The surface covered by this nanobody lay where the two ends of its target's chain came together: a C-terminal helix ending in a tyrosine, an N-terminal strand beside it, and a nearby loop. The target was the YafO family toxin of a Marinobacter toxin-antitoxin system. All structures and binding outcomes here were computed, and none came from an assay.

Target sequence: MVAVFTSKIIEDSMPEGQLKDLVEDFREYKSTGRRPENFGRDVAYDSDVTLKIVREEEVQHIHLKDAESNWPVRAMQFQMTSDCHLLYCPGAMNDDHYLLIAILEPDAHRLARDNNVMHRVGEMAERFRNVY

Starting nanobody: EVQLQESGGGLVQAGGSLRLSCAASGSTISGYILGWYRQAPGKQREVVAVIEDDGVAYYVDSVKGRFTISRDNAKNTVYLQMNSLKPEDTAVYYCNVRGRRGDPYNEWGKGTLVTVSS

Predicted starting complex, target first:
């Protein structure tokens, strides 16, 4: 059964009701594969500049549809990109457990190149994955 | 092997509180991850909360802010304080002792029933 956990960072970034909706959408998505309309590309970080901890702790990101997004009806999920990213990780021992870590916005691609930001994200993922 | 026994379950009205205890015997819980899980009739067992040896806890989103897990290594006991209970919290609650990443140790309690009436 899919279990979703939230970090204090993401909890502090939005109203409780909005977070509850995001969590339910995420749970449904991982449980069934049914994509919420606002969930786009869902990939790991794997560039030449990706920190080792981010890669090793399996930090992923989902592109969230925003006002600047224009996703054609025929687009594949991989083609649905944005500058608003939901960062998350799966468990290490429980692959049906997930931690929602943060939302990077605006300009998520630039924020993801900030080593201070991404090292902190990686540390949060590592701590969660040591338990799960 | 550790042996685990839950207590503190019962019938409570919605909005009420219960405190579950899980006493461990046969081995120390020190150094292990402790958890509470629950299983409603006809459902799969699901995680509620876990707590590391250093006291850091994780909660599933549906109970965060309402439930508190704690441990007392000296008493070899893990607790779950459940506040603002809802009918959907109705389940058999199990305590769990397990290893960190890389350690396959995993033991379960026998369960205690919590029923929350509307």
């Amino acid at each position: 059964m899919v279990a979703v956990f939230t970090s204090k960072i993401i909890e502090d970034s939005m109203p409780e009701g909005q977070l509850k909706d995001l969590v339910e959408d995420f749970r449904e998505y991982k449980s069934t594969g049914r994509r919420p309309e606002n969930f786009g590309r869902d990939v790991a970080y794997d560039s030449d500049v990706t920190l080792k901890i981010v890669r090793e702790e399996e930090v992923q990101h989902i592109h969230l549809k925003d006002a600047e997004s224009n996703w054609p009806v025929r687009a594949m999920q991989f083609q649905m990109t944005s500058d608003c990213h939901l960062l998350y990780c799966p468990g290490a021992m429980n692959d049906d457990h997930y931690l929602l870590i943060a939302i990077l916005e605006p300009d998520a691609h630039r924020l993801a190149r900030d080593n201070n930001v991404m090292h902190r994200v990686g540390e949060m993922a590592e701590r969660f994955r040591n338990v799960y | 092997e550790v042996q685990l026994q839950e207590s503190g379950g019962g019938l409570v009205q919605a909005g009420g509180s219960l405190r579950l205890s899980c006493a461990a015997s046969g081995s120390t819980i020190s150094g292990y991850i402790l958890g509470w899980y629950r299983q409603a009739p006809g459902k799969q067992r699901e995680v509620v909360a876990v707590i590391e040896d250093d006291g850091v806890a994780y909660y599933v989103d549906s109970v965060k802010g309402r439930f508190t897990i704690s441990r007392d290594n000296a008493k070899n006991t893990v607790y779950l304080q459940m506040n603002s209970l809802k009918p959907e919290d109705t389940a058999v609650y199990y305590c769990n002792v397990r290893g960190r990443r890389g350690d396959p140790y995993n033991e379960w309690g026998k369960g205690t029933l919590v029923t929350v009436s509307s």

Residues are numbered sequentially along each chain, without an antibody numbering scheme. Each mutant was built on the best design so far, called the reference, and compared with it.

The first mutant put aspartate in place of the binder's Gly99, a CDR3 residue with no steady target contact. Carrying this mutation, the binder was predicted to attach less firmly, and no reliable pose emerged. The contacts offered no explanation, though glycine can allow loop shapes that other residues resist.

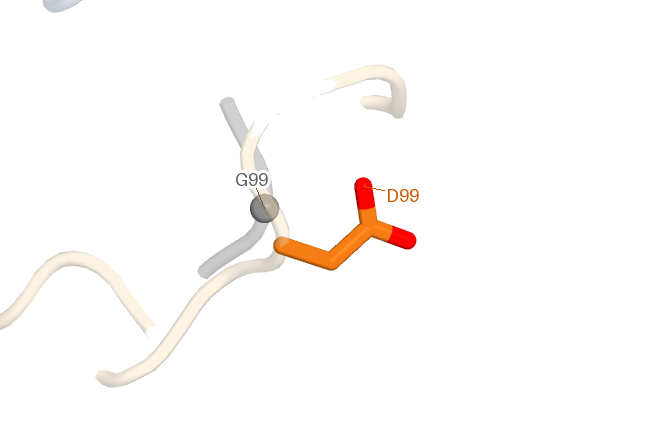
Aspartate in place of Gly99, laid onto the reference pose, with old side chains gray, new ones orange and target residues blue in these close-ups, though none is near enough to appear here. Only one of the repeated predictions is pictured each time, with dashes for its possible hydrogen bonds; some don't hold up in repeat predictions, and the text doesn't count them.

In the binder's CDR2, isoleucine went in place of Val50 and glutamine in place of Glu52. Both old residues touched the target's Val131, and Val50 also met its Tyr132. The binder bearing this pair underperformed the reference in the predictions, and its position was uncertain. Extra bulk or the lost charge could have been responsible.

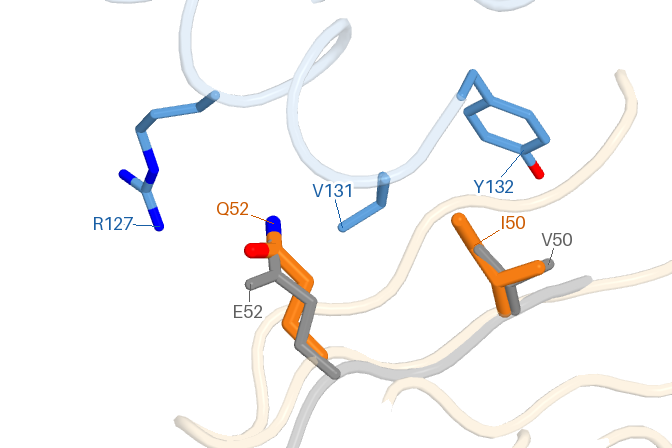
Isoleucine in place of Val50 and glutamine in place of Glu52, with target Arg127, Val131 and Tyr132.

Next came tyrosine in place of Val56 and leucine in place of Tyr58, also in CDR2. Val56 rested on the target's Arg127. Tyr58 touched the target's Phe5, Arg127, Phe128, Val131 and Tyr132, and hydrogen-bonded to the helix backbone. Together, the mutations improved the predicted affinity, and this mutant became the reference. Tyr56 kept the Arg127 contact, while Leu58 retained only Phe5 and Tyr132. An aromatic ring can lie favorably against arginine, which may have helped offset the lost hydrogen bonds.

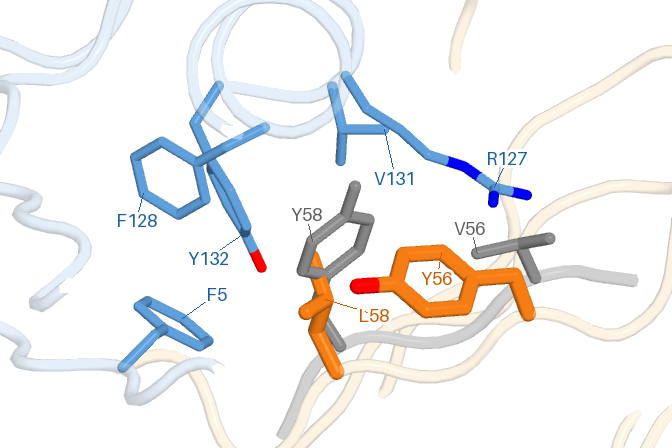
Tyrosine in place of Val56 and leucine in place of Tyr58, with target Phe5, Arg127, Phe128, Val131 and Tyr132.

Between those positions, threonine went in place of Ala57, which had no lasting contact with the target. With it, the binder was expected to attach more firmly, and the mutation was kept. Thr57 made no steady contact either, but its neighbors Tyr56 and Leu58 reached the target's Val131, and the binder's Tyr37 hydrogen-bonded to the target's Tyr132. Some contacts of framework residues Val47 and Asp61 disappeared. Threonine favors extended backbones, so it may have helped by settling the CDR2 strand.

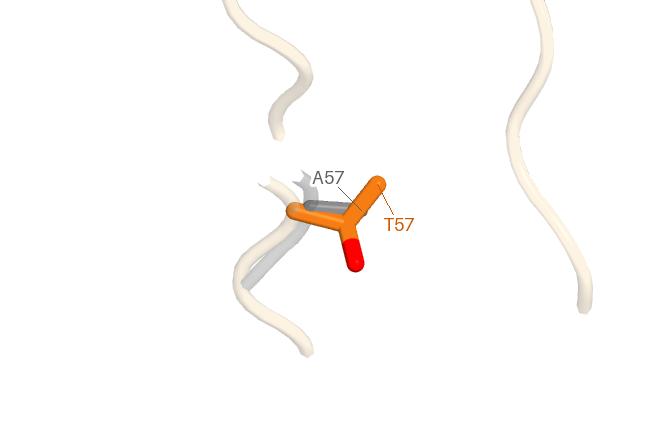
Threonine in place of Ala57, with no target residue close enough to draw.

Valine in place of Ile33 was paired with asparagine in place of Arg101. Ile33, in CDR1, touched the target's Val131. Arg101, in CDR3, formed a salt bridge with the target's Glu57, hydrogen-bonded to its Asn130 and lay along its Ala92, Met93 and Arg129. In the modelling, this binder fell far below the reference and had no dependable pose. Asparagine lacks arginine's reach and charge, a plausible cause, although the smaller residue at 33 may have contributed.

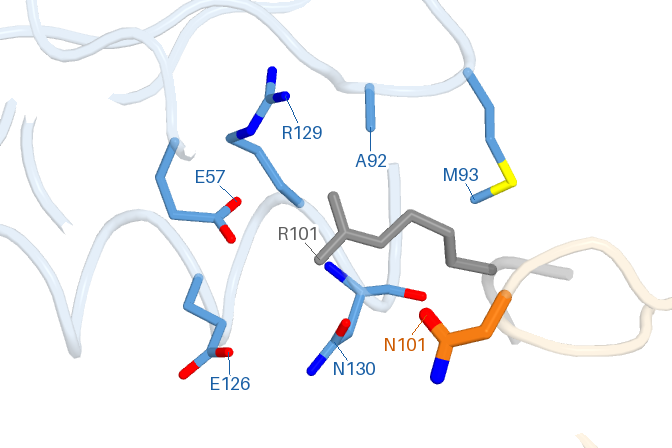
Asparagine in place of Arg101, laid onto the reference pose, with target residues including Glu57, Met93 and Asn130.

Back in CDR2, arginine went in place of Leu58 and glycine in place of Tyr59. Leu58 sat against the target's Phe5, Phe128, Val131 and Tyr132, whereas Tyr59 only grazed Phe5. Computed affinity was roughly conserved, and the reference stayed. Arg58 kept the aromatic partners but lost Val131, as did the binder's Tyr56. Arginine's long hydrocarbon stem perhaps stood in for leucine.

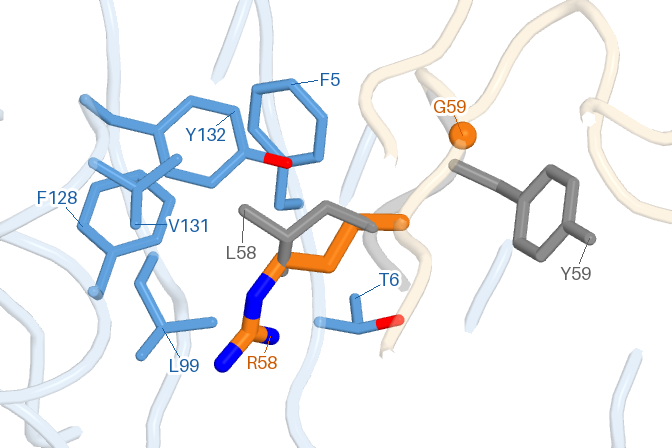
Arginine in place of Leu58 and glycine in place of Tyr59, with target residues including Phe5, Phe128 and Tyr132.

Another mutant had alanine in place of Val50, which by then touched only the target's Tyr132, and proline in place of the lightly engaged Tyr59. So changed, the binder was predicted to hold on more firmly, and it became the reference. Ala50 still touched Tyr132 and added a hydrogen bond to it through its own backbone, while Pro59 only brushed the target. The binder's Val47 regained the target's His97 and Tyr132, and Tyr56 reached its Phe128 as Leu58 left Phe128 and Val131. Alanine may have made room for the terminal tyrosine, or proline may have stiffened the backbone; their effects could not be separated.

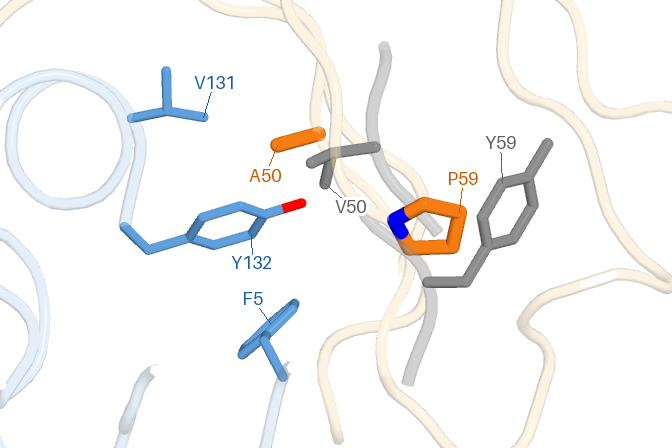
Alanine in place of Val50 and proline in place of Tyr59, with target Phe5, Val131 and Tyr132.

Arginine in place of Tyr56 then came with threonine in place of Arg101. Tyr56 covered the target's Arg127, Phe128 and Val131, and Arg101 bridged to its Glu57. The binder bearing both was predicted to underperform the reference badly, with no trustworthy placement. The pair removed a salt bridge and probably set a positive charge beside Arg127, and either could have hurt.

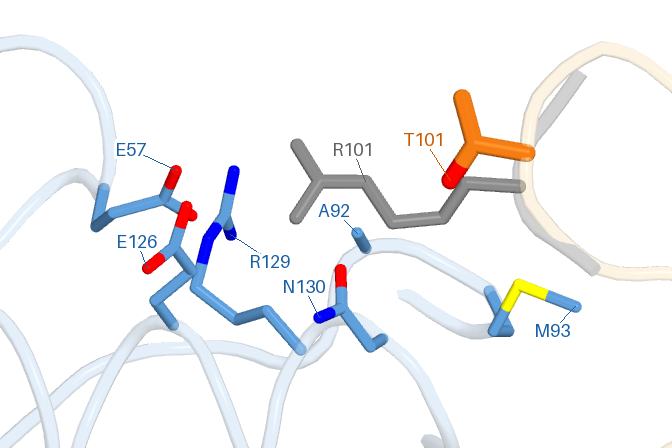
Threonine in place of Arg101, laid onto the reference pose, with target residues including Glu57, Met93 and Asn130.

Tryptophan in place of Ala50, the residue against the target's Tyr132, was combined with methionine in place of the helix-covering Tyr56. These mutations severely compromised the modelled affinity. Trp50 touched the target's Val131 and Tyr132 and hydrogen-bonded to the latter, but Met56 held only Arg127. The new contacts evidently did not make up for something else, perhaps crowding at 50 or thinner coverage at 56.

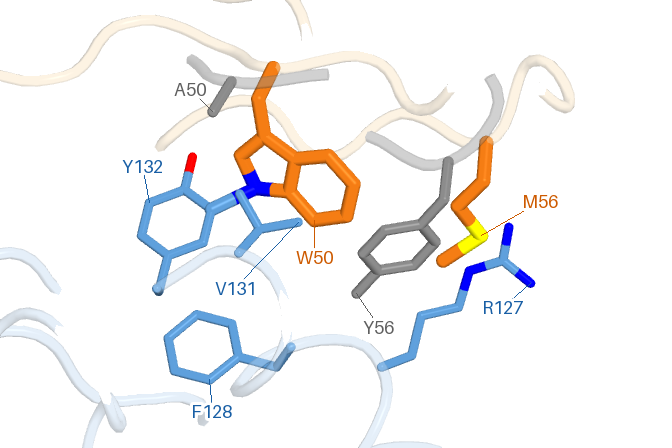
Tryptophan in place of Ala50 and methionine in place of Tyr56, with target Arg127, Phe128, Val131 and Tyr132.

Tyrosine went in place of the binder's Ile51, a CDR2 residue that scarcely met the target's Val131. Carrying it, the binder was expected to attach far less firmly. Tyr51 found no steady partner, and the binder's Arg101 lost its hold on the target's Asn130. This position usually faces into a nanobody's core, so a large ring may have distorted the binding surface from beneath.

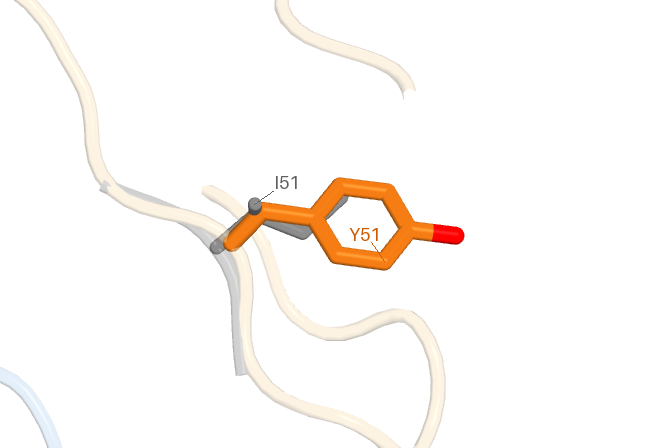
Tyrosine in place of Ile51, with no target residue close enough to draw.

A reversion put tyrosine in place of the binder's Leu58, which touched the target's Phe5 and made a backbone hydrogen bond to its Tyr132. This mutant was computed to underperform the reference. Tyr58 kept the bond and traded Phe5 for the target's Phe128, Val131 and Tyr132, while the binder's Tyr56 lost Phe128 and Val131. The two rings seemed to compete for one patch of helix.

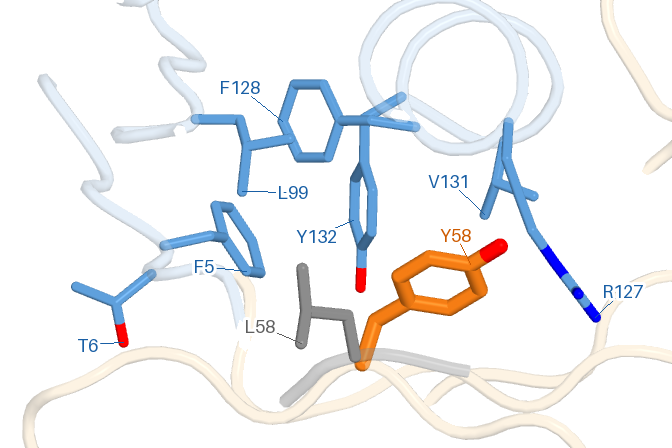
Tyrosine in place of Leu58, with target residues including Phe5, Phe128, Val131 and Tyr132.

Glycine in place of Tyr56 was tried with methionine in place of Pro59. The tyrosine lay across the target's helix, and the proline skimmed its Phe5 and Tyr132. Introduced into the binder, the pair lowered the predicted affinity. Gly56 had no steady contact, Met59 hardly engaged, and the salt bridge from the binder's Asp54 to the target's Arg127 vanished. Leu58 picked up the target's Phe128 and Tyr132, but that apparently could not replace the missing ring.

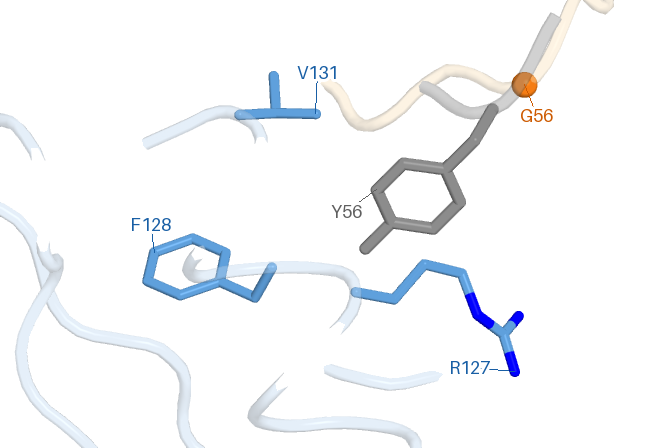
Glycine in place of Tyr56, with target Arg127, Phe128 and Val131.

Alanine in place of the binder's Arg101 came alone, at the residue linking the target's Glu57, Met93 and Asn130. The resulting binder was predicted to grip less firmly. Ala101 only brushed Met93, with no salt bridge or hydrogen bond. This isolated the arginine's contribution and suggested that its contacts outweighed any repulsion from the target's nearby Arg129.

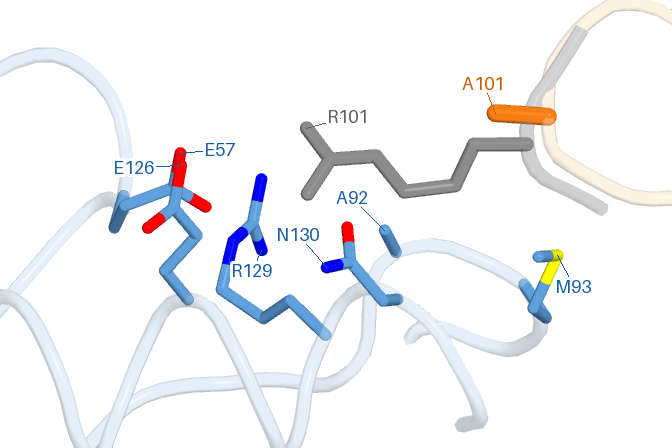
Alanine in place of Arg101, with target residues including Glu57, Met93, Arg129 and Asn130.

Also in CDR3, lysine went in place of Arg100, which lightly touched the target's Met93, and asparagine in place of the Glu57-bridging Arg101. The binder bearing these trailed the reference in the predictions. Neither new residue kept a steady contact, so a positive charge next door did not appear to substitute for Arg101.

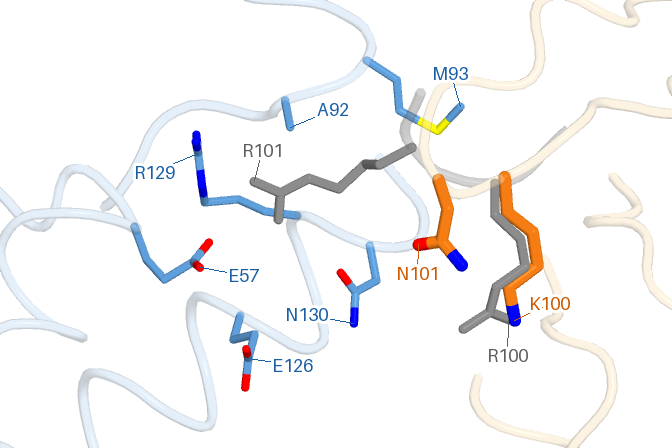
Lysine in place of Arg100 and asparagine in place of Arg101, with target residues including Glu57, Met93 and Asn130.

Isoleucine went in place of the binder's Tyr56, whose ring spanned the target's Arg127, Phe128 and Val131. On its own, this mutation compromised the computed affinity. Ile56 reached only Arg127, the binder's Asp54 lost its salt bridge to that arginine, and contacts with the target's Thr6 and Asn130 thinned. Hydrophobicity alone seemed insufficient here, and tyrosine's length and flat face probably mattered.

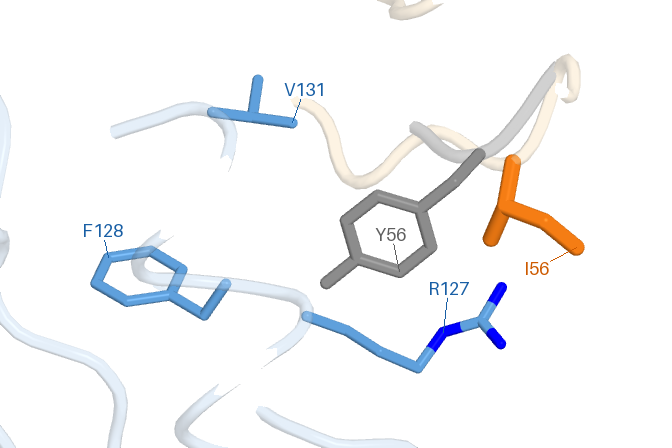
Isoleucine in place of Tyr56, with target Arg127, Phe128 and Val131.

Tyrosine in place of Asp54 accompanied valine in place of Arg101. These binder residues formed salt bridges with the target's Arg127 and Glu57, respectively. Carrying both mutations, the binder was expected to attach much less firmly, and no convincing pose was found. Losing charge pairs on both sides of the helix was a likely cause, though Asp54's share remained unknown.

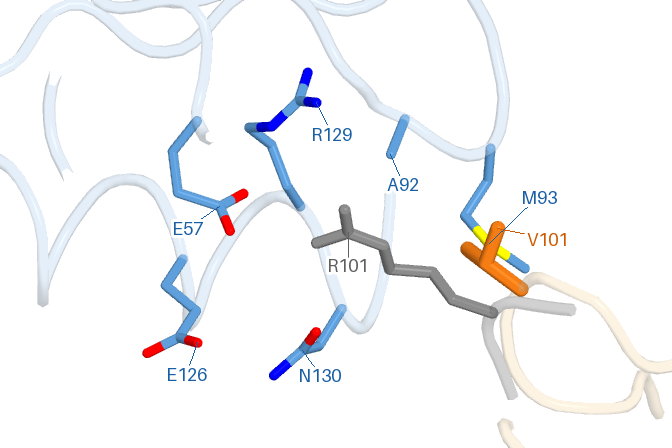
Valine in place of Arg101, laid onto the reference pose, with target residues including Glu57, Met93 and Asn130.

Arginine in place of Ile33 was joined by leucine in place of Ala50, at binder positions touching the target's Val131 and Tyr132, respectively. This mutant fell far short of the reference in the modelling and could not be placed with confidence. A charge against valine, added bulk against tyrosine, or both may have spoiled the fit.

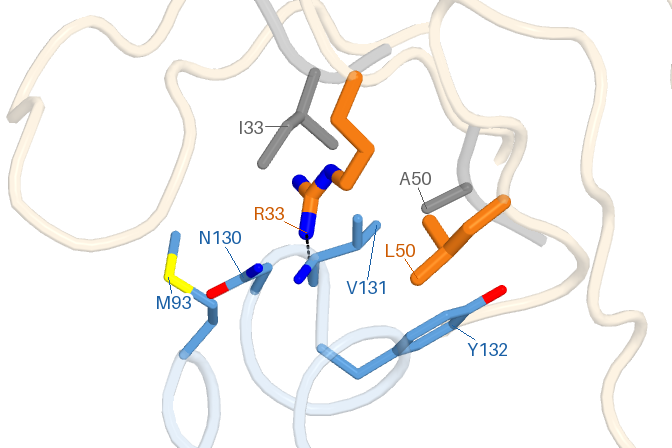
Arginine in place of Ile33 and leucine in place of Ala50, with target Met93, Asn130, Val131 and Tyr132.

Aspartate went in place of Ala50, beside the target's Tyr132, and glutamine in place of Glu52, beside its Val131. Together they reduced the predicted affinity. Both new residues kept the old contacts, but the binder's Val47 lost Tyr132, and Arg101 no longer lay against the target's Met93 and Asn130. Burying a negative charge near the chain's end may have been costly, although glutamine at 52 was never tested alone.

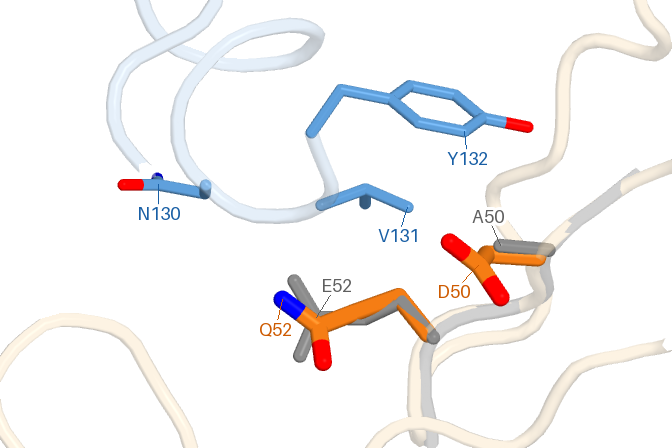
Aspartate in place of Ala50 and glutamine in place of Glu52, with target Asn130, Val131 and Tyr132.

The best design overall carried Ala50, Tyr56, Thr57, Leu58 and Pro59, all in CDR2. It was predicted to bind far better than the starting nanobody, with moderate confidence in the modelled interface.

Final sequence: EVQLQESGGGLVQAGGSLRLSCAASGSTISGYILGWYRQAPGKQREVVAAIEDDGYTLPVDSVKGRFTISRDNAKNTVYLQMNSLKPEDTAVYYCNVRGRRGDPYNEWGKGTLVTVSS

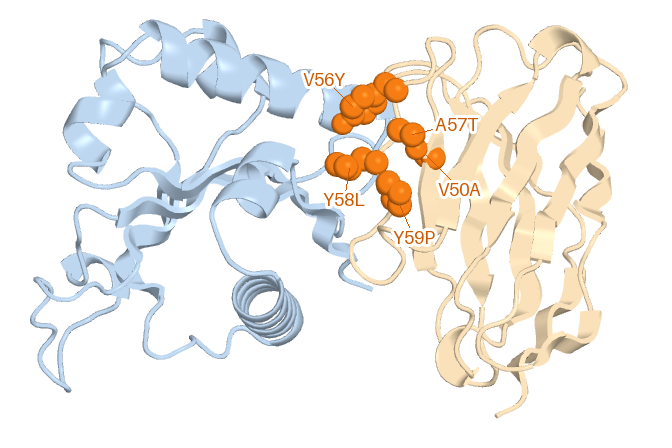
The whole final complex, with the target pale blue, the binder pale orange and the side chains that differ from the start as orange spheres.

For this target, the predictions favored covering the C-terminal helix with a tyrosine at binder position 56, lying across the target's Arg127, Phe128 and Val131. Beside that ring, leucine at 58, against the target's Phe5, did better than a second tyrosine, and arginine was tolerated in one pairing. Threonine at 57 helped without a steady contact of its own. The best design also met the target's Tyr132 with a small, uncharged alanine at 50, which arrived together with proline at 59.

In CDR3, the predictions favored a long, positive arginine at 101 reaching the target's Glu57 and Asn130, since every mutant lacking it ranked lower. The binder's Ile33 and Glu52 against Val131, and Asp54 paired with Arg127, looked worth keeping, though none was changed alone. Framework residues Val47, Val60, Asp61 and Lys64 held the target's N-terminal region and went untested. The predictions argued against aspartate at 99, a large ring at 51 and loss of the ring at 56, and, on the weaker evidence of paired mutations, against bulk or charge at 50.